The starting design is a 66-residue minibinder modelled against an ankyrin repeat domain-containing protein from Corynebacterium.

Target: MTFVDTIDWASHDPEAVFFDASRVRDTAERVEALTAMLEFGWAPPTKLLPELADNPELCAQDAPVIEKLIAAGADPNAVNRFGETVWVHLVHSVASDEEQWPVYQALLTAEPDLQISARSLFNPLLNKRHFGLLALLRPYLPAQSISVPVDPATL

Starting design: RRRRYRIEGGHVVLDPDLFREILDEFIERLGAKDPSEIAGIAPDRKDRAFQSILRRKLREEDEELQ

Co-folded model of the target and the binder:
């Protein structure tokens, strides 16, 4: 019995089912369920991606389904109720840039709007050692001032 | 000409053009032709390079105001 076996395909609220699936911790079950819902023809919530990225088990295996979610209408620039895009959650992840690289590339199939989350995005990059992500996002840098933590020796 | 950074409680707040200069120099220092090469570089090496460039750029910023 996996998560996909529990789906009510007659549900009157497919978007709630998408949010529930995005929280499934087992990666194979999560990807299987999201894929099945898309293949069934359900449209994902526009704001699914920030919720999916908040899943601590998000990994490279999610990348193909993320591409499909975007193609089906999930907005890679959407913000959650806290004003956070998918990128804010990735920058706070304990997973390395190497582990997350395919997810970054899936998201870059659309042009990111980093202006929405600039303060929340760039400040933690140095603390979380996501320099690969920082370099990857260089062409999309916002026109806003950036707060960077300092090594005490820098001052 | 005004200083392109300020200090706020353990953080430096960088004007966007200064941050871009620092980031471009960082990428060049590491010799990366594309960002995927940076992902594989040892984390301590990346951190030291970034801090070294940051320190120098802030010092240069102060010197240009004299």

The binder's second strand pairs with the target's strand at Ile146 and Val148. Its first helix lies across target Leu134, Ala135, Arg138 and Leu141, its second meets Trp101, and its third reaches Phe131 and Thr154. All structures and binding outcomes here are computed, and none is measured. Each step makes one replacement in the baseline, the best design so far.

## Step 1: Leu23 to Tyr

Predicted affinity after Leu23 to Tyr stands below that of the baseline. Both side chains rest against target Leu134 and Arg138 from the first helix. The larger, more polar ring finds no new partner and may fit less comfortably.

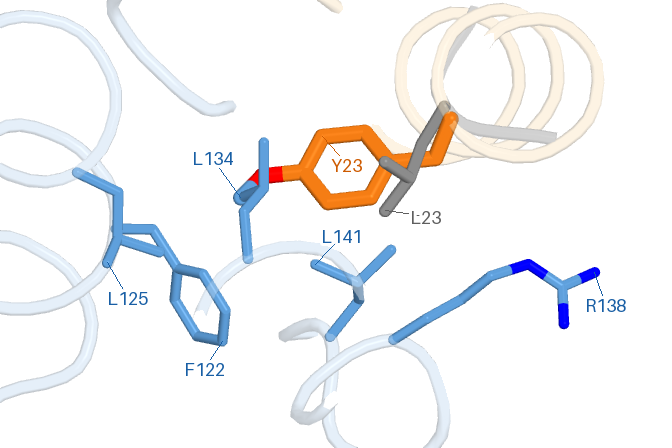
Leu23 to Tyr near target Leu134 and Arg138, with the old side chain gray, the new one orange and target residues blue. The close-ups each come from a single predicted structure, whose polar contacts are dashed; the text goes by what most predictions agree on, which may be fewer bonds.

## Step 2: Phe50 to Asp

Phe50 to Asp is predicted to reduce affinity sharply. In the third helix, phenylalanine touches target Leu126 and Phe131, whereas aspartate reaches only Phe131. Trading a ring for a charge on this hydrophobic patch probably both weakens packing and keeps the carboxylate from water.

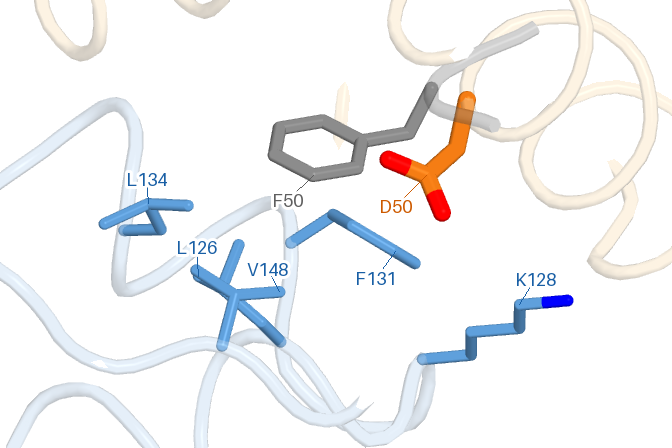
Phe50 to Asp beside target Leu126 and Phe131.

## Step 3: Phe26 to Trp

Changing Phe26 to Trp decreases the binder's computed affinity. This first-helix position still touches target Phe131. Binder Ile38 gains target Ala135 while binder Ala39 loses target Asp97, suggesting that the bigger ring nudges the neighbouring helix.

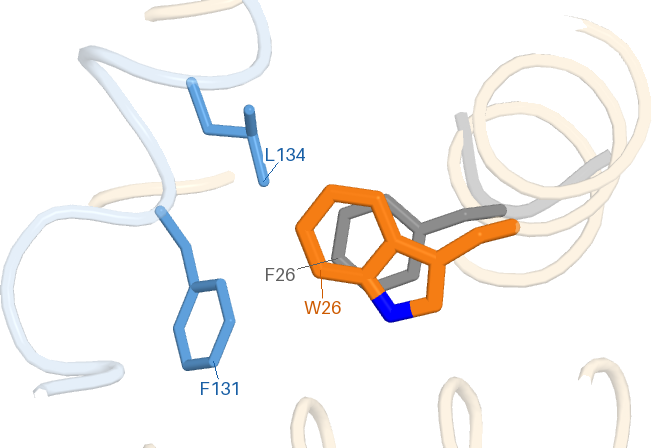
Phe26 to Trp near target Phe131 and Leu134.

## Step 4: Lys46 to Ile

Carrying Lys46 to Ile, the binder is expected to attach less firmly. Either residue meets target Phe131 from the third helix, so the contacts leave the loss unexplained. Lysine's flexible stem may lie along the ring more easily than a branched side chain.

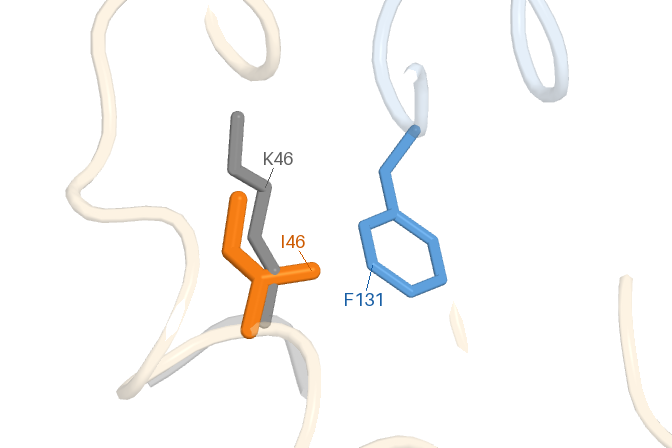
Lys46 to Ile beside target Phe131.

## Step 5: Phe26 to Ser

Modelled affinity after Phe26 to Ser falls below the baseline's. Serine still touches target Phe131, and binder Leu23 and Leu30 now do too, but binder Phe50 loses target Leu126. With both a larger and a smaller residue faring worse, phenylalanine appears well sized for this space.

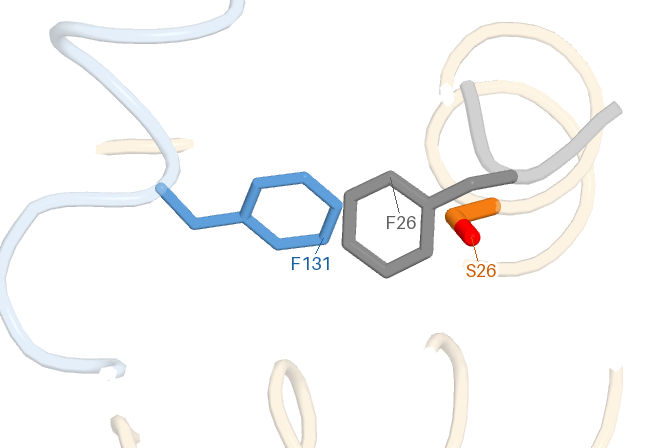
Phe26 to Ser beside target Phe131.

## Step 6: His11 to Arg

His11 to Arg is predicted to enhance affinity. On the second strand, arginine keeps histidine's contacts with target Val148 and Pro149 and adds hydrogen bonds to the backbone and side chain of Ser147. Binder Gln51 and Leu54 also gain target Val150 and Val148, respectively. Arginine's reach and hydrogen-bond donors probably reinforce the strand pairing. This design becomes the baseline.

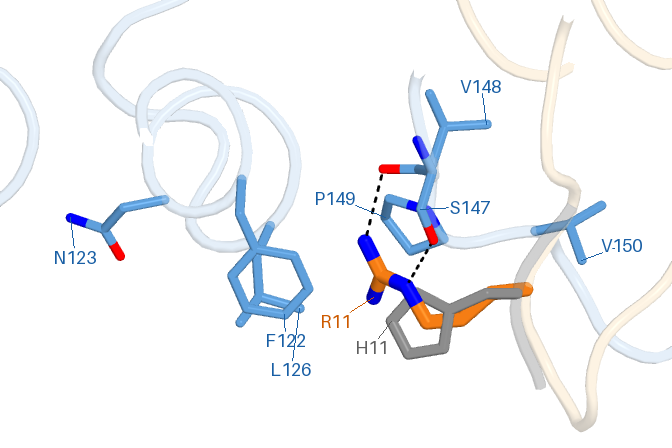
His11 to Arg near target Ser147, Val148 and Pro149.

## Step 7: Ala39 to His

Changing Ala39 to His leaves computed affinity about the same. In the second helix, alanine touches target Asp97, Glu98 and Trp101, while histidine keeps only Trp101. Elsewhere, binder Asp47 gains a salt bridge to target Arg129 and binder Phe19 loses some packing. These shifts may offset one another, and the baseline keeps alanine.

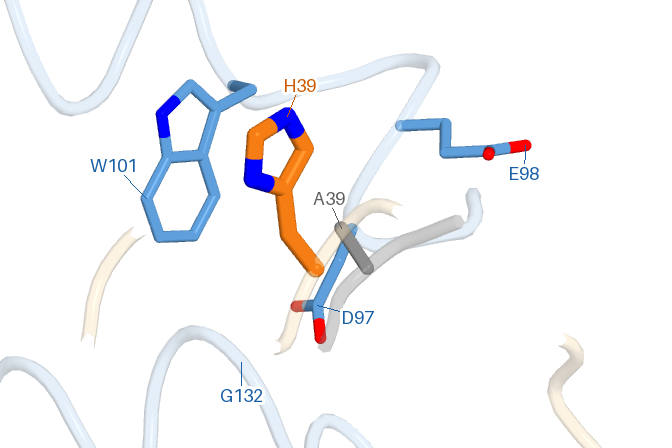
Ala39 to His near target Asp97, Glu98 and Trp101.

## Step 8: Asp24 to Trp

With Asp24 to Trp, the binder is expected to hold less firmly. Aspartate forms a salt bridge from the first helix to target Arg138. Tryptophan can lie against that arginine but cannot balance its charge, a likely contributor to the loss.

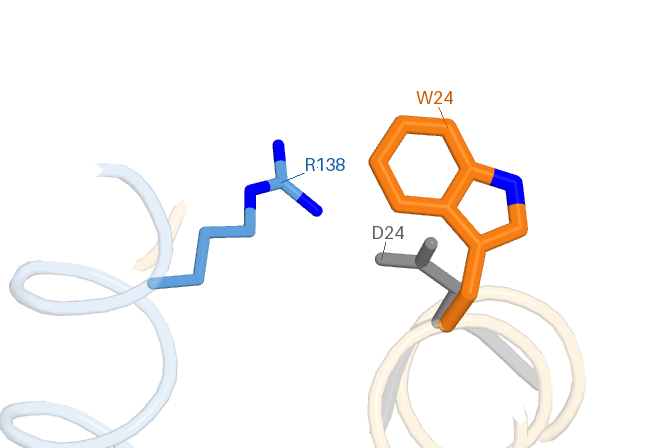
Asp24 to Trp beside target Arg138.

## Step 9: Pro35 to Trp

Predicted affinity after Pro35 to Trp stands far below that of the baseline. Both residues touch target Trp101, Ala135 and Leu136 from the second helix. The unchanged partners do not explain the drop, though the bulky ring may crowd the site, and proline's backbone constraint is gone.

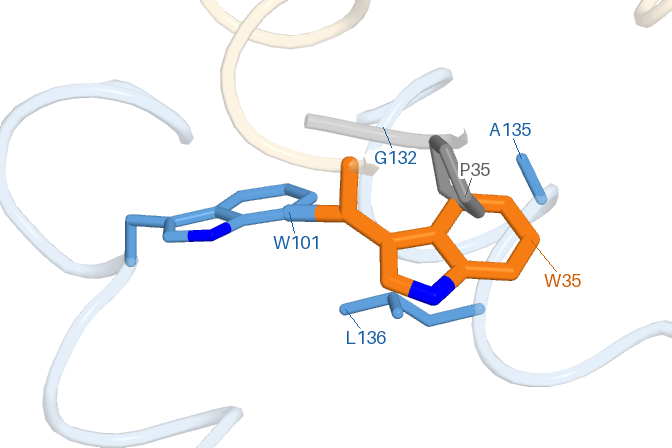
Pro35 to Trp among target Trp101, Ala135 and Leu136.

## Step 10: Pro35 to Met

Pro35 to Met is predicted to reduce affinity. Methionine keeps proline's partners, but binder Ser36 loses target Trp101 and binder Ile38 loses target Phe131, despite gains elsewhere. Together with the tryptophan result, this suggests that compact, rigid proline seats the helix better than larger hydrophobic residues do.

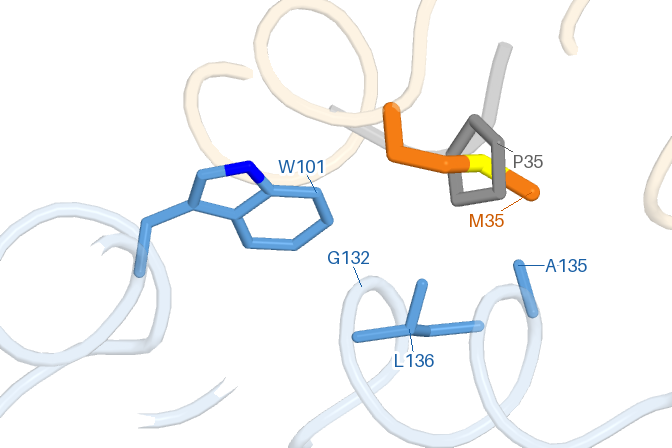
Pro35 to Met among target Trp101, Ala135 and Leu136.

## Step 11: Gln51 to Pro

Changing Gln51 to Pro lowers the modelled affinity. Glutamine hydrogen-bonds to the target backbone at Pro149 and Asp151 and lies against Val150 and Asp151. Proline gives up these contacts and only grazes target Thr154. It may also distort the third helix, where binder Leu54 loses target Val148.

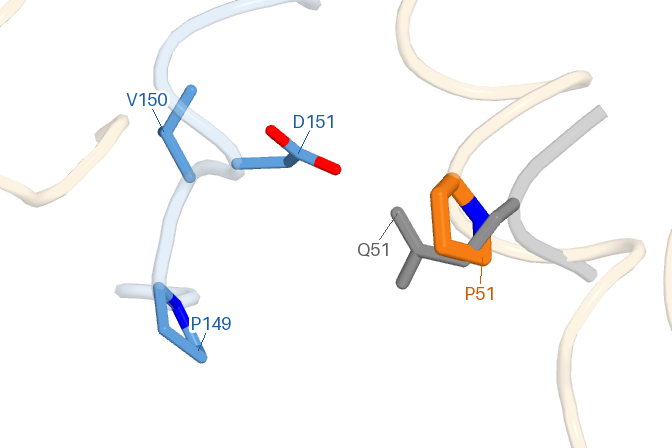
Gln51 to Pro near target Pro149, Val150 and Asp151.

## Step 12: Ile27 to Phe

Carrying Ile27 to Phe, the binder is expected to attach about as firmly as the baseline. The ring extends this first-helix contact from target Ala135 to Leu134 and Arg138. However, binder Phe19 loses target Leu134 and Val148, and binder Leu23 loses target Arg138. Packing seems to be redistributed without a net gain, and isoleucine stays.

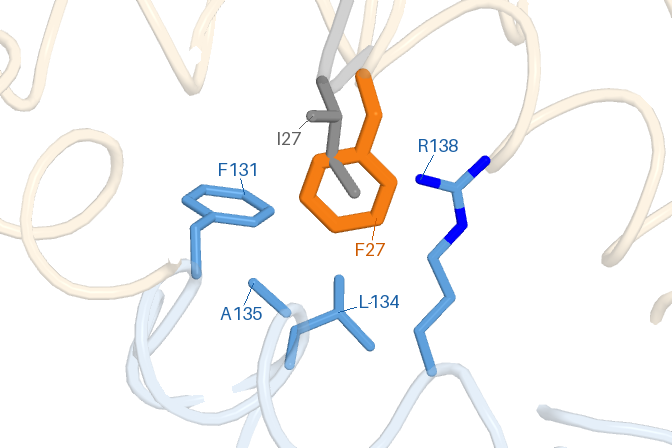
Ile27 to Phe near target Leu134, Ala135 and Arg138.

## Step 13: Val12 to Ile

Computed affinity after Val12 to Ile sits below the baseline's. This second-strand position keeps its backbone hydrogen bond to target Val148 and its contact with Val150. Next door, binder Arg11 loses its hydrogen bonds to target Ser147 and its packing on Val148, so the extra bulk may disturb how the strand sits.

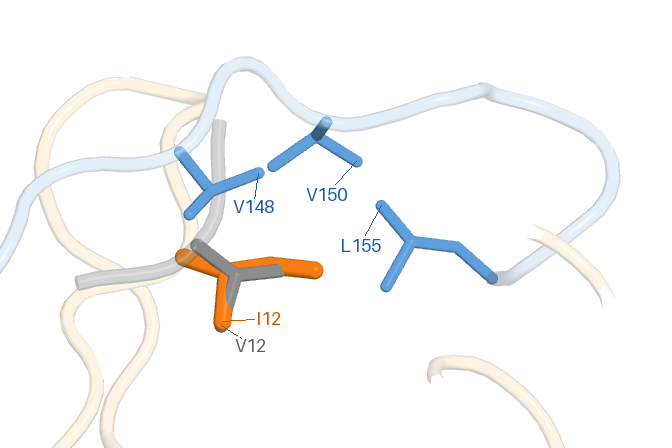
Val12 to Ile near target Val148 and Val150.

## Step 14: Val12 to Ala

Val12 to Ala is predicted to enhance affinity. Alanine gives up the contact with target Val150 but keeps the backbone bond to Val148. Binder Phe50 now reaches target Val148, and binder Asp47 forms a salt bridge with target Arg129. Given that isoleucine fares worse, a smaller side chain plausibly lets the surrounding interface settle closer. Ala12 joins Arg11 in the baseline.

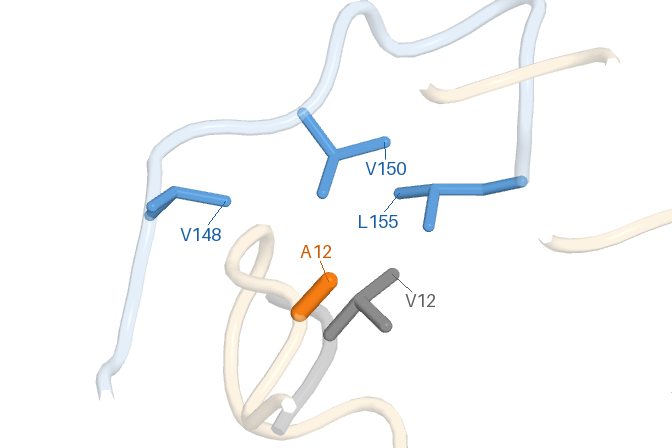
Val12 to Ala near target Val148 and Val150.

## Step 15: Asp47 to Asn

Changing Asp47 to Asn decreases predicted affinity. In the third helix, aspartate pairs with target Arg129 and touches Phe131. Neutral asparagine merely rests against Arg129 and hydrogen-bonds to target Asp151. Since the two residues are similar in shape, the missing charge is the likely cause.

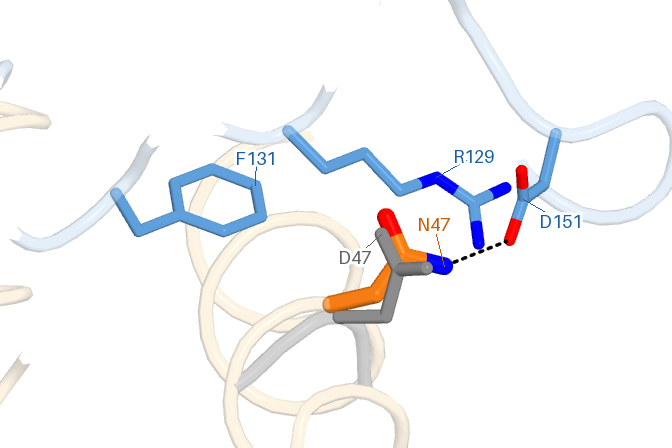
Asp47 to Asn near target Arg129, Phe131 and Asp151.

## Step 16: Asp24 to Glu

With Asp24 to Glu, the binder is expected to attach much less firmly. The salt bridge to target Arg138 survives, while binder Arg20 loses contact with that residue. The contacts do not account for so large a drop. Because glutamate and tryptophan both fare worse, aspartate's short length may matter as well as its charge.

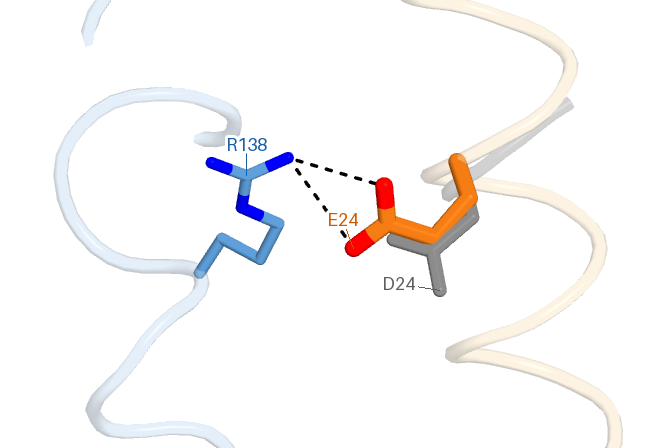
Asp24 to Glu beside target Arg138.

## Step 17: Arg20 to His

Modelled affinity after Arg20 to His stands far below that of the baseline. In the first helix, arginine lies against target Arg138 and Leu141, despite sharing a positive charge with the former. Histidine removes that repulsion but loses Leu141, as does binder Leu23, and binder Arg11 loses a hydrogen bond to target Asn127. The long side chain's packing apparently outweighs its electrostatic cost.

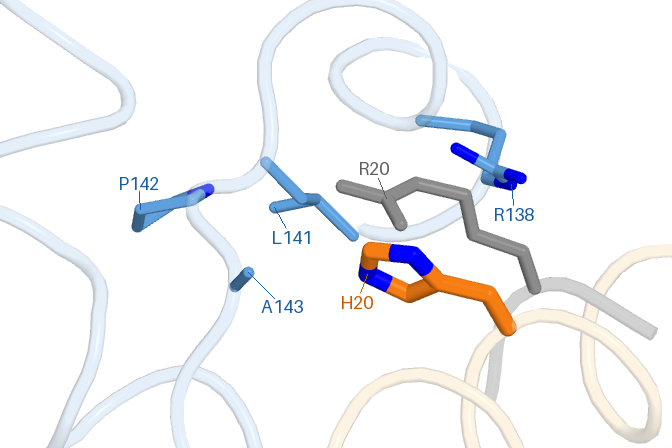
Arg20 to His near target Arg138 and Leu141.

## Step 18: Arg55 to His

Arg55 to His is predicted to reduce affinity. Both residues touch target Thr154 from the third helix, and the contacts offer no clear reason for the difference.

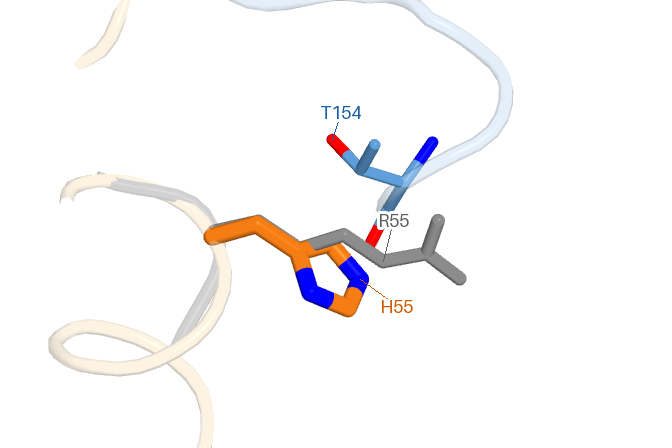
Arg55 to His beside target Thr154.

## What the target wants

The best design carries His11 to Arg and Val12 to Ala. It is predicted to bind far better than the starting design, and its interface is modelled with confidence.

Final design: RRRRYRIEGGRAVLDPDLFREILDEFIERLGAKDPSEIAGIAPDRKDRAFQSILRRKLREEDEELQ

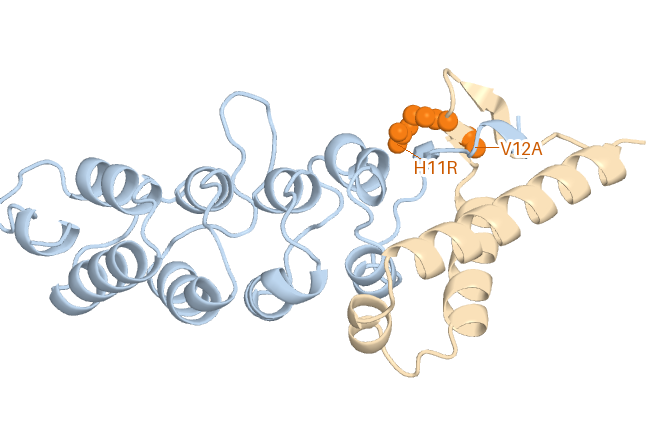
The final complex, with the target pale blue, the binder pale orange and the replaced side chains, Arg11 and Ala12, as orange spheres.

Along the target's strand, the predictions favor backbone pairing through binder Gly10, Ala12 and Leu14, with a small side chain at position 12. They also favor a long hydrogen-bond donor at position 11, where arginine reaches target Asn123, Asn127 and Ser147 in the final model. Nearby, binder Gln51 bonds to the target backbone.

On the target's helices, they favor well-fitted hydrophobic residues: binder Phe26 and Phe50 against target Phe131, Leu23 against Leu134, and compact Pro35 against Trp101. Binder Asp24 and Asp47 supply short acidic partners for target Arg138 and Arg129, while binder Arg20, Lys46 and Arg55 are preferred to the shorter replacements tried. Positions 27 and 39 tolerate the larger residues tested, without benefit.

The predictions argue against extra bulk at binder positions 12, 23, 24, 26 and 35, serine at 26, an acid at 50, proline at 51 and loss of charge at 47. They also warn against removing Arg20 simply because it sits near a like charge.